The binder covers a helical surface of a Roadblock/LAMTOR2 domain-containing protein from Methanosarcinales, where exposed tryptophans and aliphatic side chains lie among charged ones. It is a nanobody of 118 residues, numbered here sequentially and not by an antibody convention.

Target sequence: MSRKNTLDNMFQWVRQDLSNIGGVKMSLVASRDGYIFSQPDKSNTEKYTKASATLLRTADNAMSKSGQNCLKRVIIDYPNERLIATRAGPKALVAVLIEPNTELDHIIPELDRAAWKVQEIL

Starting nanobody: QVKLEESGGGLVQAGGSLRLSCAASGSTSSISIWGWFRQAPGKEREFVADISSKGGTAYYADSVKGRFTIYRDNYKNTVYLQMNSLKPEDTAVYYCNAFLISTGQYYWGQGTQVTVSS

Here is the predicted structure of the unmutated complex.
């Protein structure tokens, strides 16, 4: 059994909790380097995973000299969707793709909680 | 199978304290994360706090940070929620929950009522 299959088995339930929230189109769990740990079946999440990992890493680097703590999340607005990616400890990230009209107050707390779960499971 | 039973709820004045308990029985060694949620009348169930079975770290909703503490006894299948500086907004049925990552299953208690009078 590959390591990817094992991590997907561990994290698919965390992702499913996020996917059950109204307005969430897709969710993923990945390494900080952009290696996909868990994604929905029949989905190609590579571009969202790569964007999430790159932007979180870039923002962390930019903020490290200011004395700020590590960046918690990034939000990217596309024409018909919004990507939110959040840090899940030093090794992972969690991201969701949401409908553009979805209220962030309903998403961010659940995303942060999912990210904490991923951190604690790893 | 995991069964959860909450206790410790009641009526308390604003500014007061309560401690909730959640006792688990069954296959409790499989629990990855313990949690507390609450639901006020006419509102959706709301996350309060989680605690990891690994290492015992905790995670809190912003609305309760600094006032509530989740913790476990080292040798008990019991999780506690210490609630200090209670506000009327904390009035709700509080539910204990257990998450088993290996199966993706959530188990819920039946809830305990907390009422905070002004």
């Amino acid at each position: 059994m590959s390591r990817k299959n094992t991590l997907d088995n561990m994290f698919q339930w965390v992702r499913q909790d996020l996917s059950n929230i109204g307005g969430v189109k897709m969710s993923l769990v990945a390494s900080r380097d952009g290696y996909i740990f868990s994604q929905p079946d029949k989905s190609n999440t590579e571009k969202y995973t790569k964007a999430s990992a790159t932007l979180l890493r870039t923002a962390d680097n930019a903020m490290s000299k200011s004395g700020q703590n590590c960046l918690k999340r990034v939000i990217i607005d596309y024409p018909n969707e919004r990507l939110i990616a959040t840090r899940a400890g030093p090794k992972a990230l969690v991201a969701v793709l949401i409908e553009p009209n979805t209220e962030l107050d309903h998403i961010i707390p659940e995303l942060d909680r999912a990210a904490w779960k991923v951190q604690e499971i790893l | 199978q995991v069964k959860l039973e909450e206790s410790g709820g009641g009526l308390v004045q604003a500014g007061g304290s309560l401690r909730l308990s959640c006792a688990a029985s069954g296959s409790t060694s499989s629990i990855s994360i313990w949690g507390w949620f609450r639901q006020a009348p006419g509102k959706e169930r709301e996350f309060v706090a989680d605690i990891s079975s690994k290492g015992g770290t905790a995670y809190y909703a912003d609305s309760v940070k600094g006032r509530f503490t989740i913790y476990r006894d080292n040798y008990k299948n019991t999780v506690y929620l210490q609630m200090n500086s209670l506000k009327p907004e904390d009035t709700a049925v509080y539910y204990c929950n257990a998450f088993l990552i290996s199966t993706g299953q959530y188990y819920w208690g039946q809830g305990t009522q907390v009422t905070v009078s002004s």

One stretch of the target's site presents Met10, Trp13 and Asp17, which face the binder's CDR3 loop. Another presents Asp112, Arg113, Trp116, Lys117, Glu120 and Ile121, and meets CDR2 along with parts of the other loops and the framework. All structures and effects of edits described here are inferred from computational predictions, not measured. Each candidate is made from the best design so far, the incumbent, and compared with it.

## Candidate 1: position 57

The edit p.Thr57Tyr replaces a CDR2 threonine that hydrogen-bonds to the target's Glu120. Computed binding goes down, and the starting design remains the incumbent. The candidate has no reliable placement on the target. Tyrosine keeps a hydroxyl but holds it much farther from the backbone, probably too far out to make the same bond.

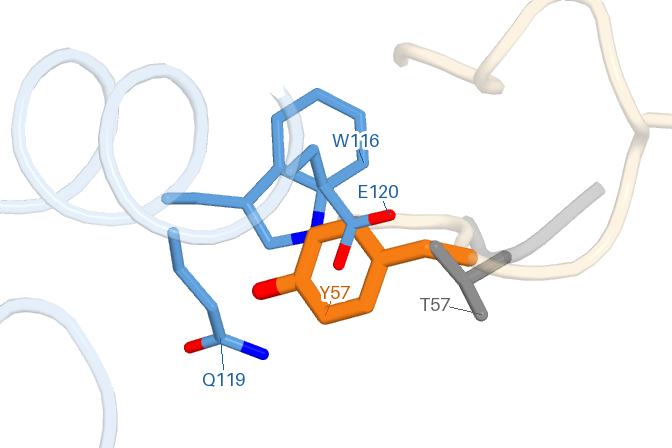
The edit p.Thr57Tyr is overlaid on the incumbent's pose, with the old side chain gray, the new one orange, and target Trp116, Gln119 and Glu120 blue. In every panel, a dashed line is a polar contact in that particular model; the description keeps to bonds found in a majority of the models.

## Candidate 2: position 104

In CDR3, p.Gly104Val adds a branched side chain to a residue that only grazes the target's Trp13. The edit is predicted to be deleterious and is dropped. No trustworthy complex emerges, but the loop may need glycine's backbone freedom, or lack room for a side chain so near the tryptophan.

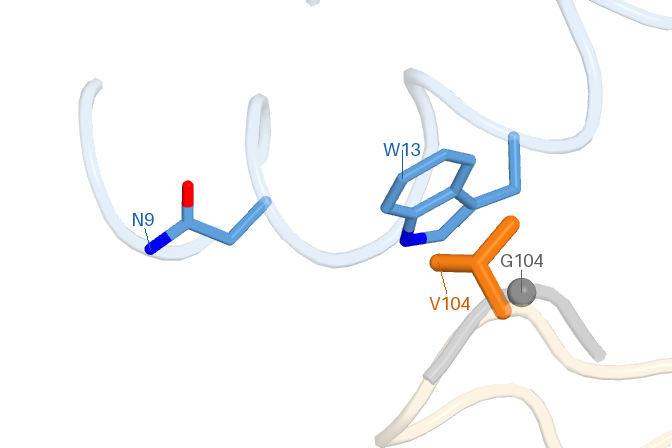
The edit p.Gly104Val is overlaid on the incumbent's pose near target Asn9 and Trp13.

## Candidate 3: position 99

The binder's Phe99, in CDR3, rests against the target's Trp13, and p.Phe99Asn exchanges its ring for a small amide. Computed binding falls, so phenylalanine stays. The binding mode becomes uncertain, plausibly because a short polar group cannot cover the broad indole of tryptophan as another ring can.

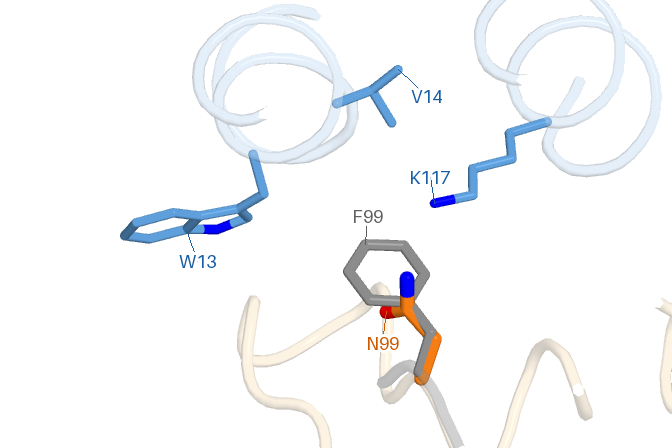
The edit p.Phe99Asn is overlaid on the incumbent's pose beside target Trp13, Val14 and Lys117.

## Candidate 4: position 101

The edit p.Ile101Ala shortens a CDR3 residue that lies against the target's Met10 and Ile121. Computed binding goes up, and this candidate becomes the incumbent.

Ala101 still touches Ile121 but no longer reaches Met10, and a lost contact does not by itself explain a gain. Isoleucine branches right beside the backbone, and removing that branch may let the loop settle more comfortably. In this design the binder's Gly104 makes a backbone hydrogen bond to Trp13, and its Phe99 also touches Ile121.

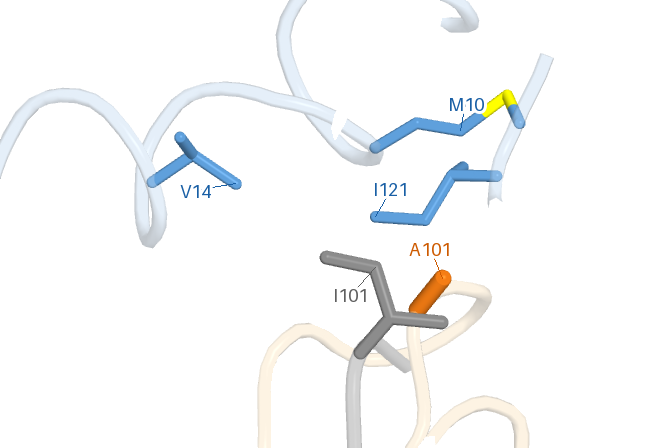
The edit p.Ile101Ala is shown with target Met10, Val14 and Ile121.

## Candidate 5: position 104

With p.Gly104Phe, an aromatic ring is added to the CDR3 glycine whose backbone bonds to the target's Trp13. The predicted effect is deleterious, and the incumbent stands. The candidate cannot be placed with confidence. As with valine, a side chain here probably crowds or reshapes a loop that approaches the target through its backbone.

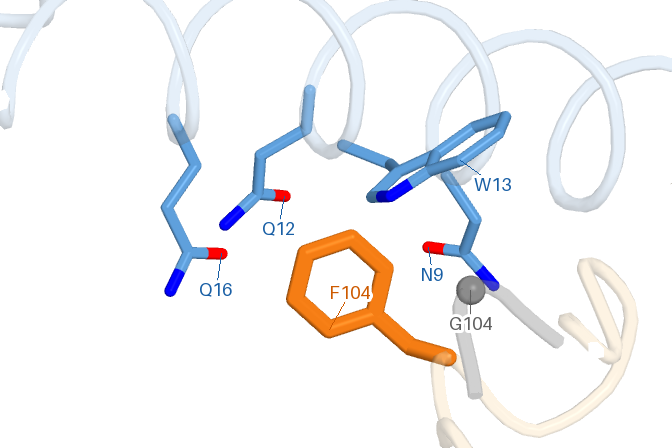
The edit p.Gly104Phe is shown with target Asn9, Gln12, Trp13 and Gln16.

## Candidate 6: position 106

The edit p.Tyr106Phe removes just the hydroxyl from a CDR3 tyrosine that hydrogen-bonds to the target's Asp17 and Lys117. Computed binding goes down sharply, and the edit is discarded. No dependable pose remains. Because the ring is unchanged, the loss points to the hydroxyl, which can both donate and accept hydrogen bonds and so suits neighboring acidic and basic groups.

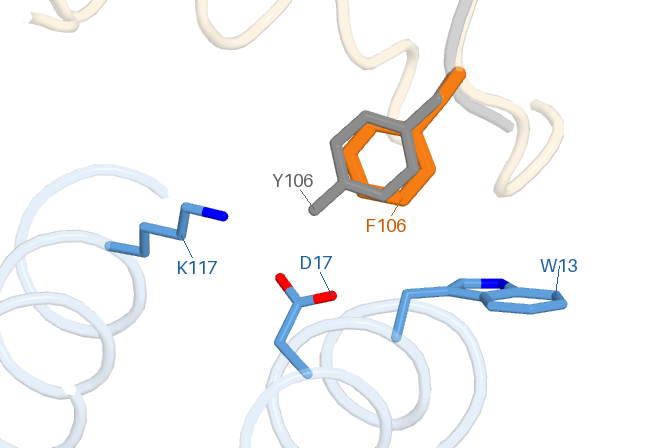
The edit p.Tyr106Phe is overlaid on the incumbent's pose near target Trp13, Asp17 and Lys117.

## Candidate 7: positions 52 and 103

This candidate combines p.Ser52Lys in CDR2 with p.Thr103Trp in CDR3. Ser52 sits against the target's Trp116 and Glu120 and hydrogen-bonds to the latter, while Thr103 has no consistent partner. The pair is predicted to be strongly deleterious, and neither edit is kept.

The complex is too uncertain to show new contacts. Lysine might bring its charge too near the target's Lys117, or tryptophan might disturb CDR3, but the two effects cannot be separated.

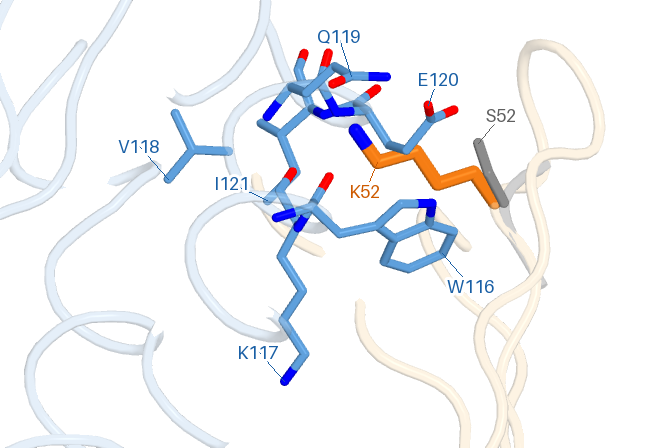
The edit p.Ser52Lys is overlaid on the incumbent's pose near target Trp116, Lys117, Glu120 and Ile121.

## Candidate 8: positions 57 and 99

Here p.Thr57Ser trims the CDR2 residue bonded to the target's Glu120, and p.Phe99Lys replaces the CDR3 ring lying on Trp13 and Ile121. Computed binding drops steeply, leaving the incumbent in place.

The candidate has no well-defined position on the target. Putting a charge against nonpolar surface is a likely cost, in keeping with the asparagine result at position 99. Serine may contribute too, since it keeps threonine's hydroxyl but lacks its methyl group.

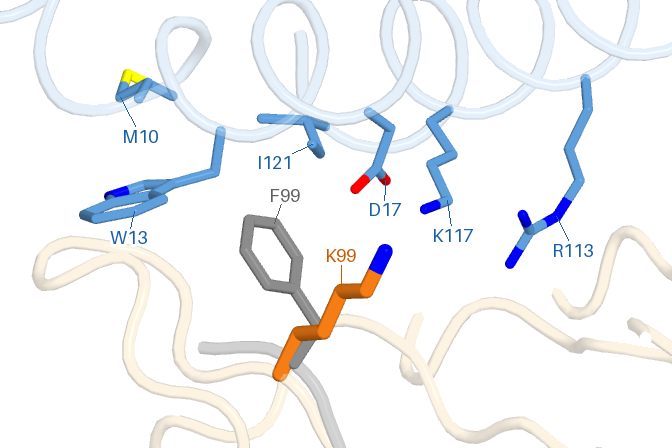
The edit p.Phe99Lys is overlaid on the incumbent's pose near target Met10, Trp13, Lys117 and Ile121.

## Candidate 9: positions 50 and 104

The CDR2 edit p.Asp50Trp is paired with p.Gly104Phe in CDR3. Asp50 forms a salt bridge with the target's Arg113 and touches Trp116, and the Gly104 backbone bonds to Trp13. Together the edits lower computed binding and are set aside.

The nanobody adopts a different pose, with Trp50 against the target's Met10, Trp13 and Ile121, and Phe104 against its Ser31, Tyr35 and Phe37. These new contacts apparently fail to make up for the original arrangement. Since p.Gly104Phe is unfavorable alone, the cost of losing the salt bridge is unknown.

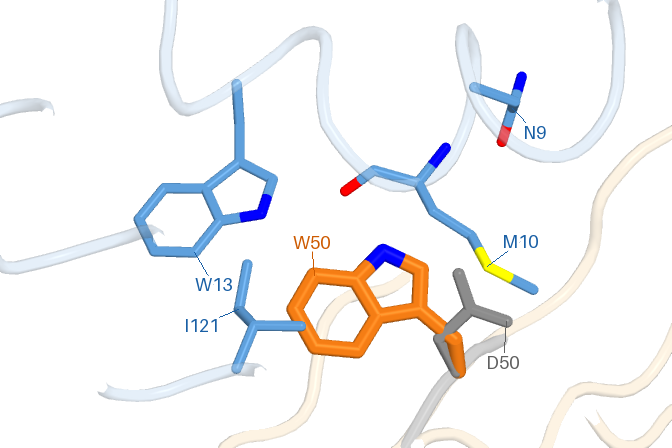
The edit p.Asp50Trp is shown with the incumbent laid onto the candidate's pose, near target Met10, Trp13 and Ile121.

## Candidate 10: position 59

The binder's Tyr59, in CDR2, lies across the target's Asp112, Arg113 and Trp116, and p.Tyr59Arg makes it a flexible, positively charged residue. This is predicted to be highly deleterious and is not carried forward. No convincing pose is found. Although arginine could in principle pair with Asp112, it gives up the aromatic ring and may be repelled by Arg113.

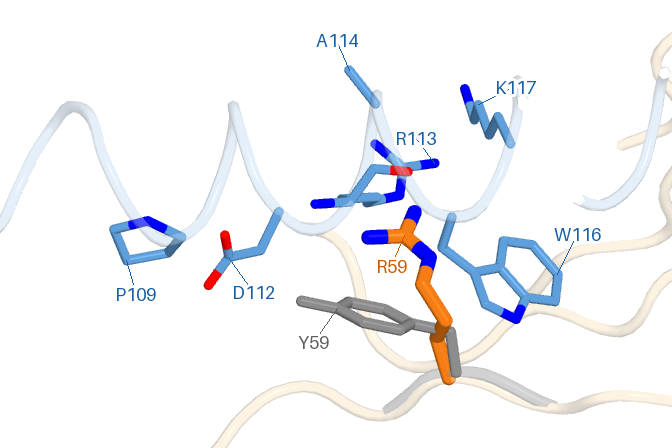
The edit p.Tyr59Arg is overlaid on the incumbent's pose near target Asp112, Arg113 and Trp116.

## Candidate 11: position 58

The edit p.Ala58Phe enlarges a CDR2 residue in marginal contact with the target's Trp116. Computed binding goes down, so alanine is retained. Phe58 still only brushes Trp116, while the binder's Tyr59 gains a hydrogen bond to the backbone of the target's Pro109. These contacts do not account for the decline, though they show that the added ring finds little to cover.

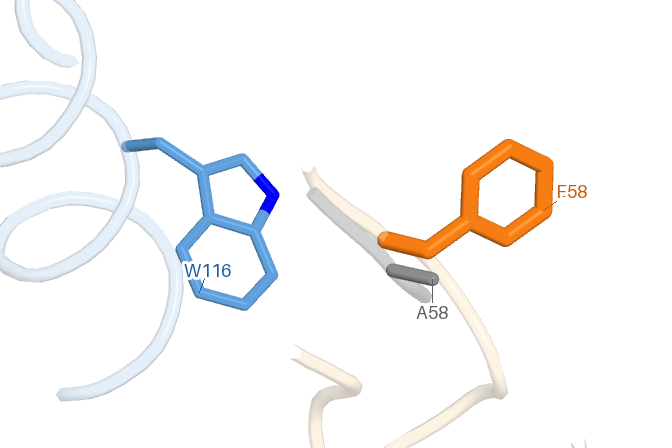
The edit p.Ala58Phe is shown with target Trp116.

## Candidate 12: position 59

With p.Tyr59Phe, the CDR2 ring resting on the target's Asp112, Arg113 and Trp116 loses its hydroxyl. The edit is predicted to be beneficial, and the candidate takes over as the incumbent, carrying Ala101 with it.

Phe59 keeps the same partners. The ring therefore seems to do the work, and the hydroxyl, which makes no hydrogen bond to the target in the previous incumbent, may cost something to pull away from water. The same chemical change has the opposite effect at position 106, where the hydroxyl has partners.

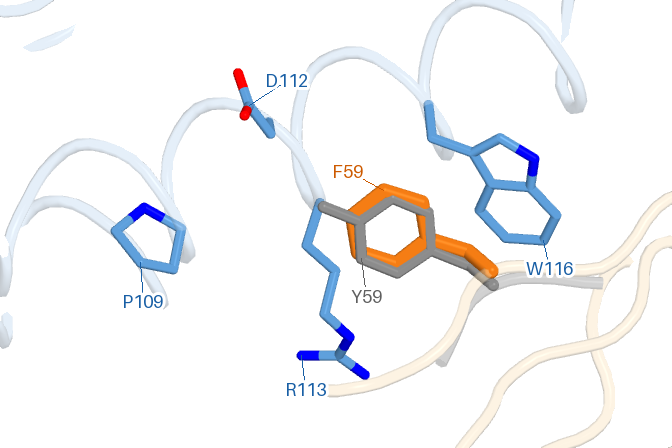
The edit p.Tyr59Phe is shown with target Pro109, Asp112, Arg113 and Trp116.

## Candidate 13: position 32

In CDR1, p.Ser32Ala alters a residue with no persistent target contact. The predicted effect is neutral, and the incumbent keeps its serine. Ala32 likewise stays clear of the target, so there is probably little to gain or lose at the interface.

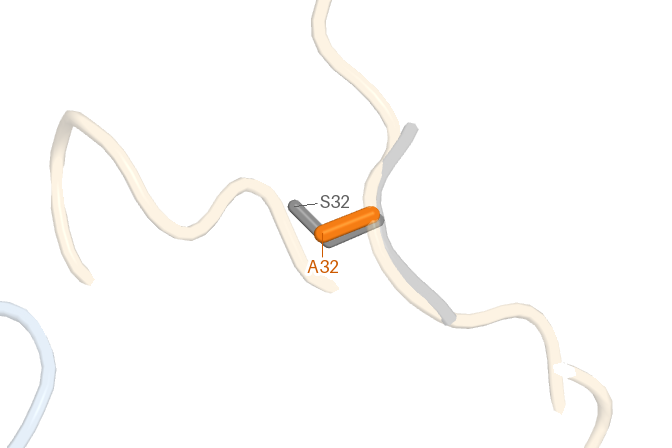
The edit p.Ser32Ala is shown with no target residue near enough to draw.

## Candidate 14: positions 57 and 101

This candidate joins p.Thr57Val, at the CDR2 residue hydrogen-bonded to the target's Glu120, with p.Ala101Leu, at the CDR3 residue touching Ile121. Computed binding declines, and the pair is rejected.

Val57 touches Glu120 without bonding to it, while Leu101 reaches both Met10 and Ile121. Valine has nearly threonine's shape but no hydroxyl, which makes the lost bond a plausible cause, although neither edit is tested alone.

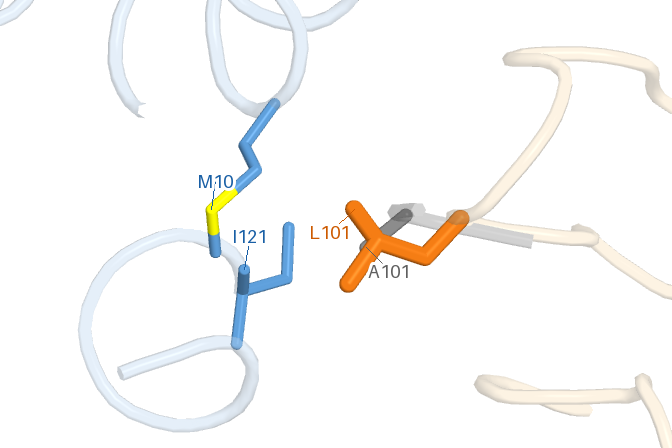
The edit p.Ala101Leu is shown with target Met10 and Ile121.

## Candidate 15: position 57

The single edit p.Thr57Ile puts a larger hydrocarbon in place of the CDR2 threonine bonded to the target's Glu120. It is predicted to be deleterious, and the incumbent is unchanged. The nanobody shifts to another pose, in which Ile57 lies against Trp13 and Glu120. Taken with the other replacements here, this suggests that the carboxylate is best met by a short side chain with a well-placed hydroxyl.

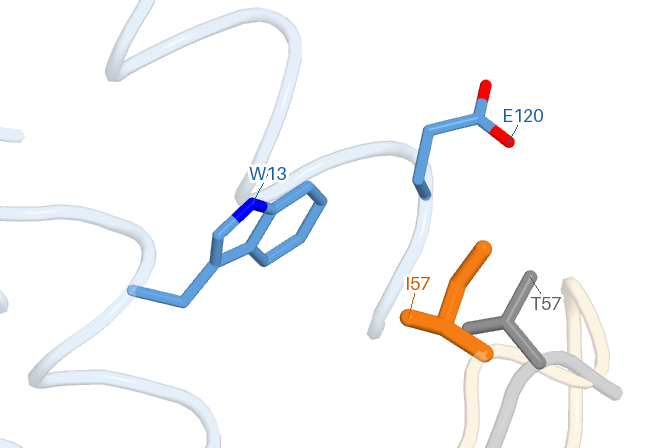
The edit p.Thr57Ile is shown with the incumbent laid onto the candidate's pose, near target Trp13 and Glu120.

## Candidate 16: positions 52 and 101

The edits are p.Ser52Phe in CDR2 and p.Ala101Leu in CDR3. Ser52 touches the target's Trp116 and Glu120 and hydrogen-bonds to the latter, and Ala101 touches Ile121. Computed binding goes up substantially, and both edits pass into the new incumbent.

Phe52 gives up the hydrogen bond but spreads over Trp116, Lys117, Glu120 and Ile121, while Leu101 spans Met10 and Ile121. Elsewhere in the binder, Thr57 gains a hydrogen bond to Trp116 and Tyr106 settles against Asp17, whereas Ile33 leaves Trp116 and Phe99 leaves Ile121.

The new ring probably buries nonpolar surface, including the hydrocarbon stems of the charged residues, while Thr57 still satisfies Glu120. Leucine branches farther from the backbone than isoleucine and may reach Met10 with less strain. Neither edit is isolated, however, so the gain belongs to the pair.

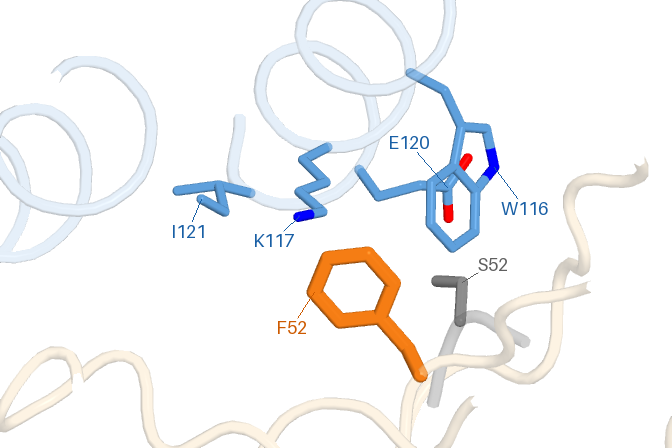
The edit p.Ser52Phe is shown with target Trp116, Lys117, Glu120 and Ile121.

## What the target favors

Candidate 16 is the best design overall, with a confidently modelled interface and computed binding far above that of the start. Its net edits are p.Ser52Phe, p.Tyr59Phe and p.Ile101Leu.

Final nanobody: QVKLEESGGGLVQAGGSLRLSCAASGSTSSISIWGWFRQAPGKEREFVADIFSKGGTAFYADSVKGRFTIYRDNYKNTVYLQMNSLKPEDTAVYYCNAFLLSTGQYYWGQGTQVTVSS

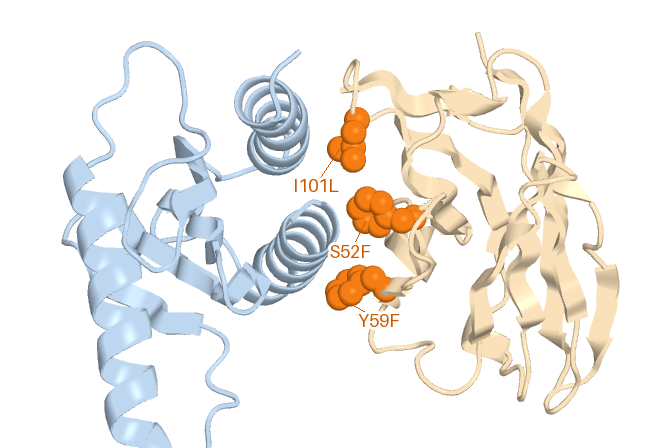
The whole final complex is shown with the target pale blue, the binder pale orange, and side chains that differ from the start as orange spheres.

The predictions favor aromatic cover for the target's exposed tryptophans: binder Phe99 on Trp13, and Phe52 and Phe59 around Trp116. Position 101 suits a nonpolar residue facing Ile121, with alanine preferred to isoleucine and leucine succeeding in company with Phe52.

They also favor keeping the polar anchors: the hydroxyl of binder Tyr106 at Asp17, and that of Thr57 at Glu120 and Trp116. Binder Asp50 retains its salt bridge to Arg113, which the framework's Phe37 and Phe47 also contact, although their individual contributions are untested.

The changes to avoid, on these predictions, are bulk at binder positions 58 and 104, large or purely nonpolar replacements at 57, loss of the hydroxyl at 106, and polar or positively charged substitutes for the rings at 59 and 99.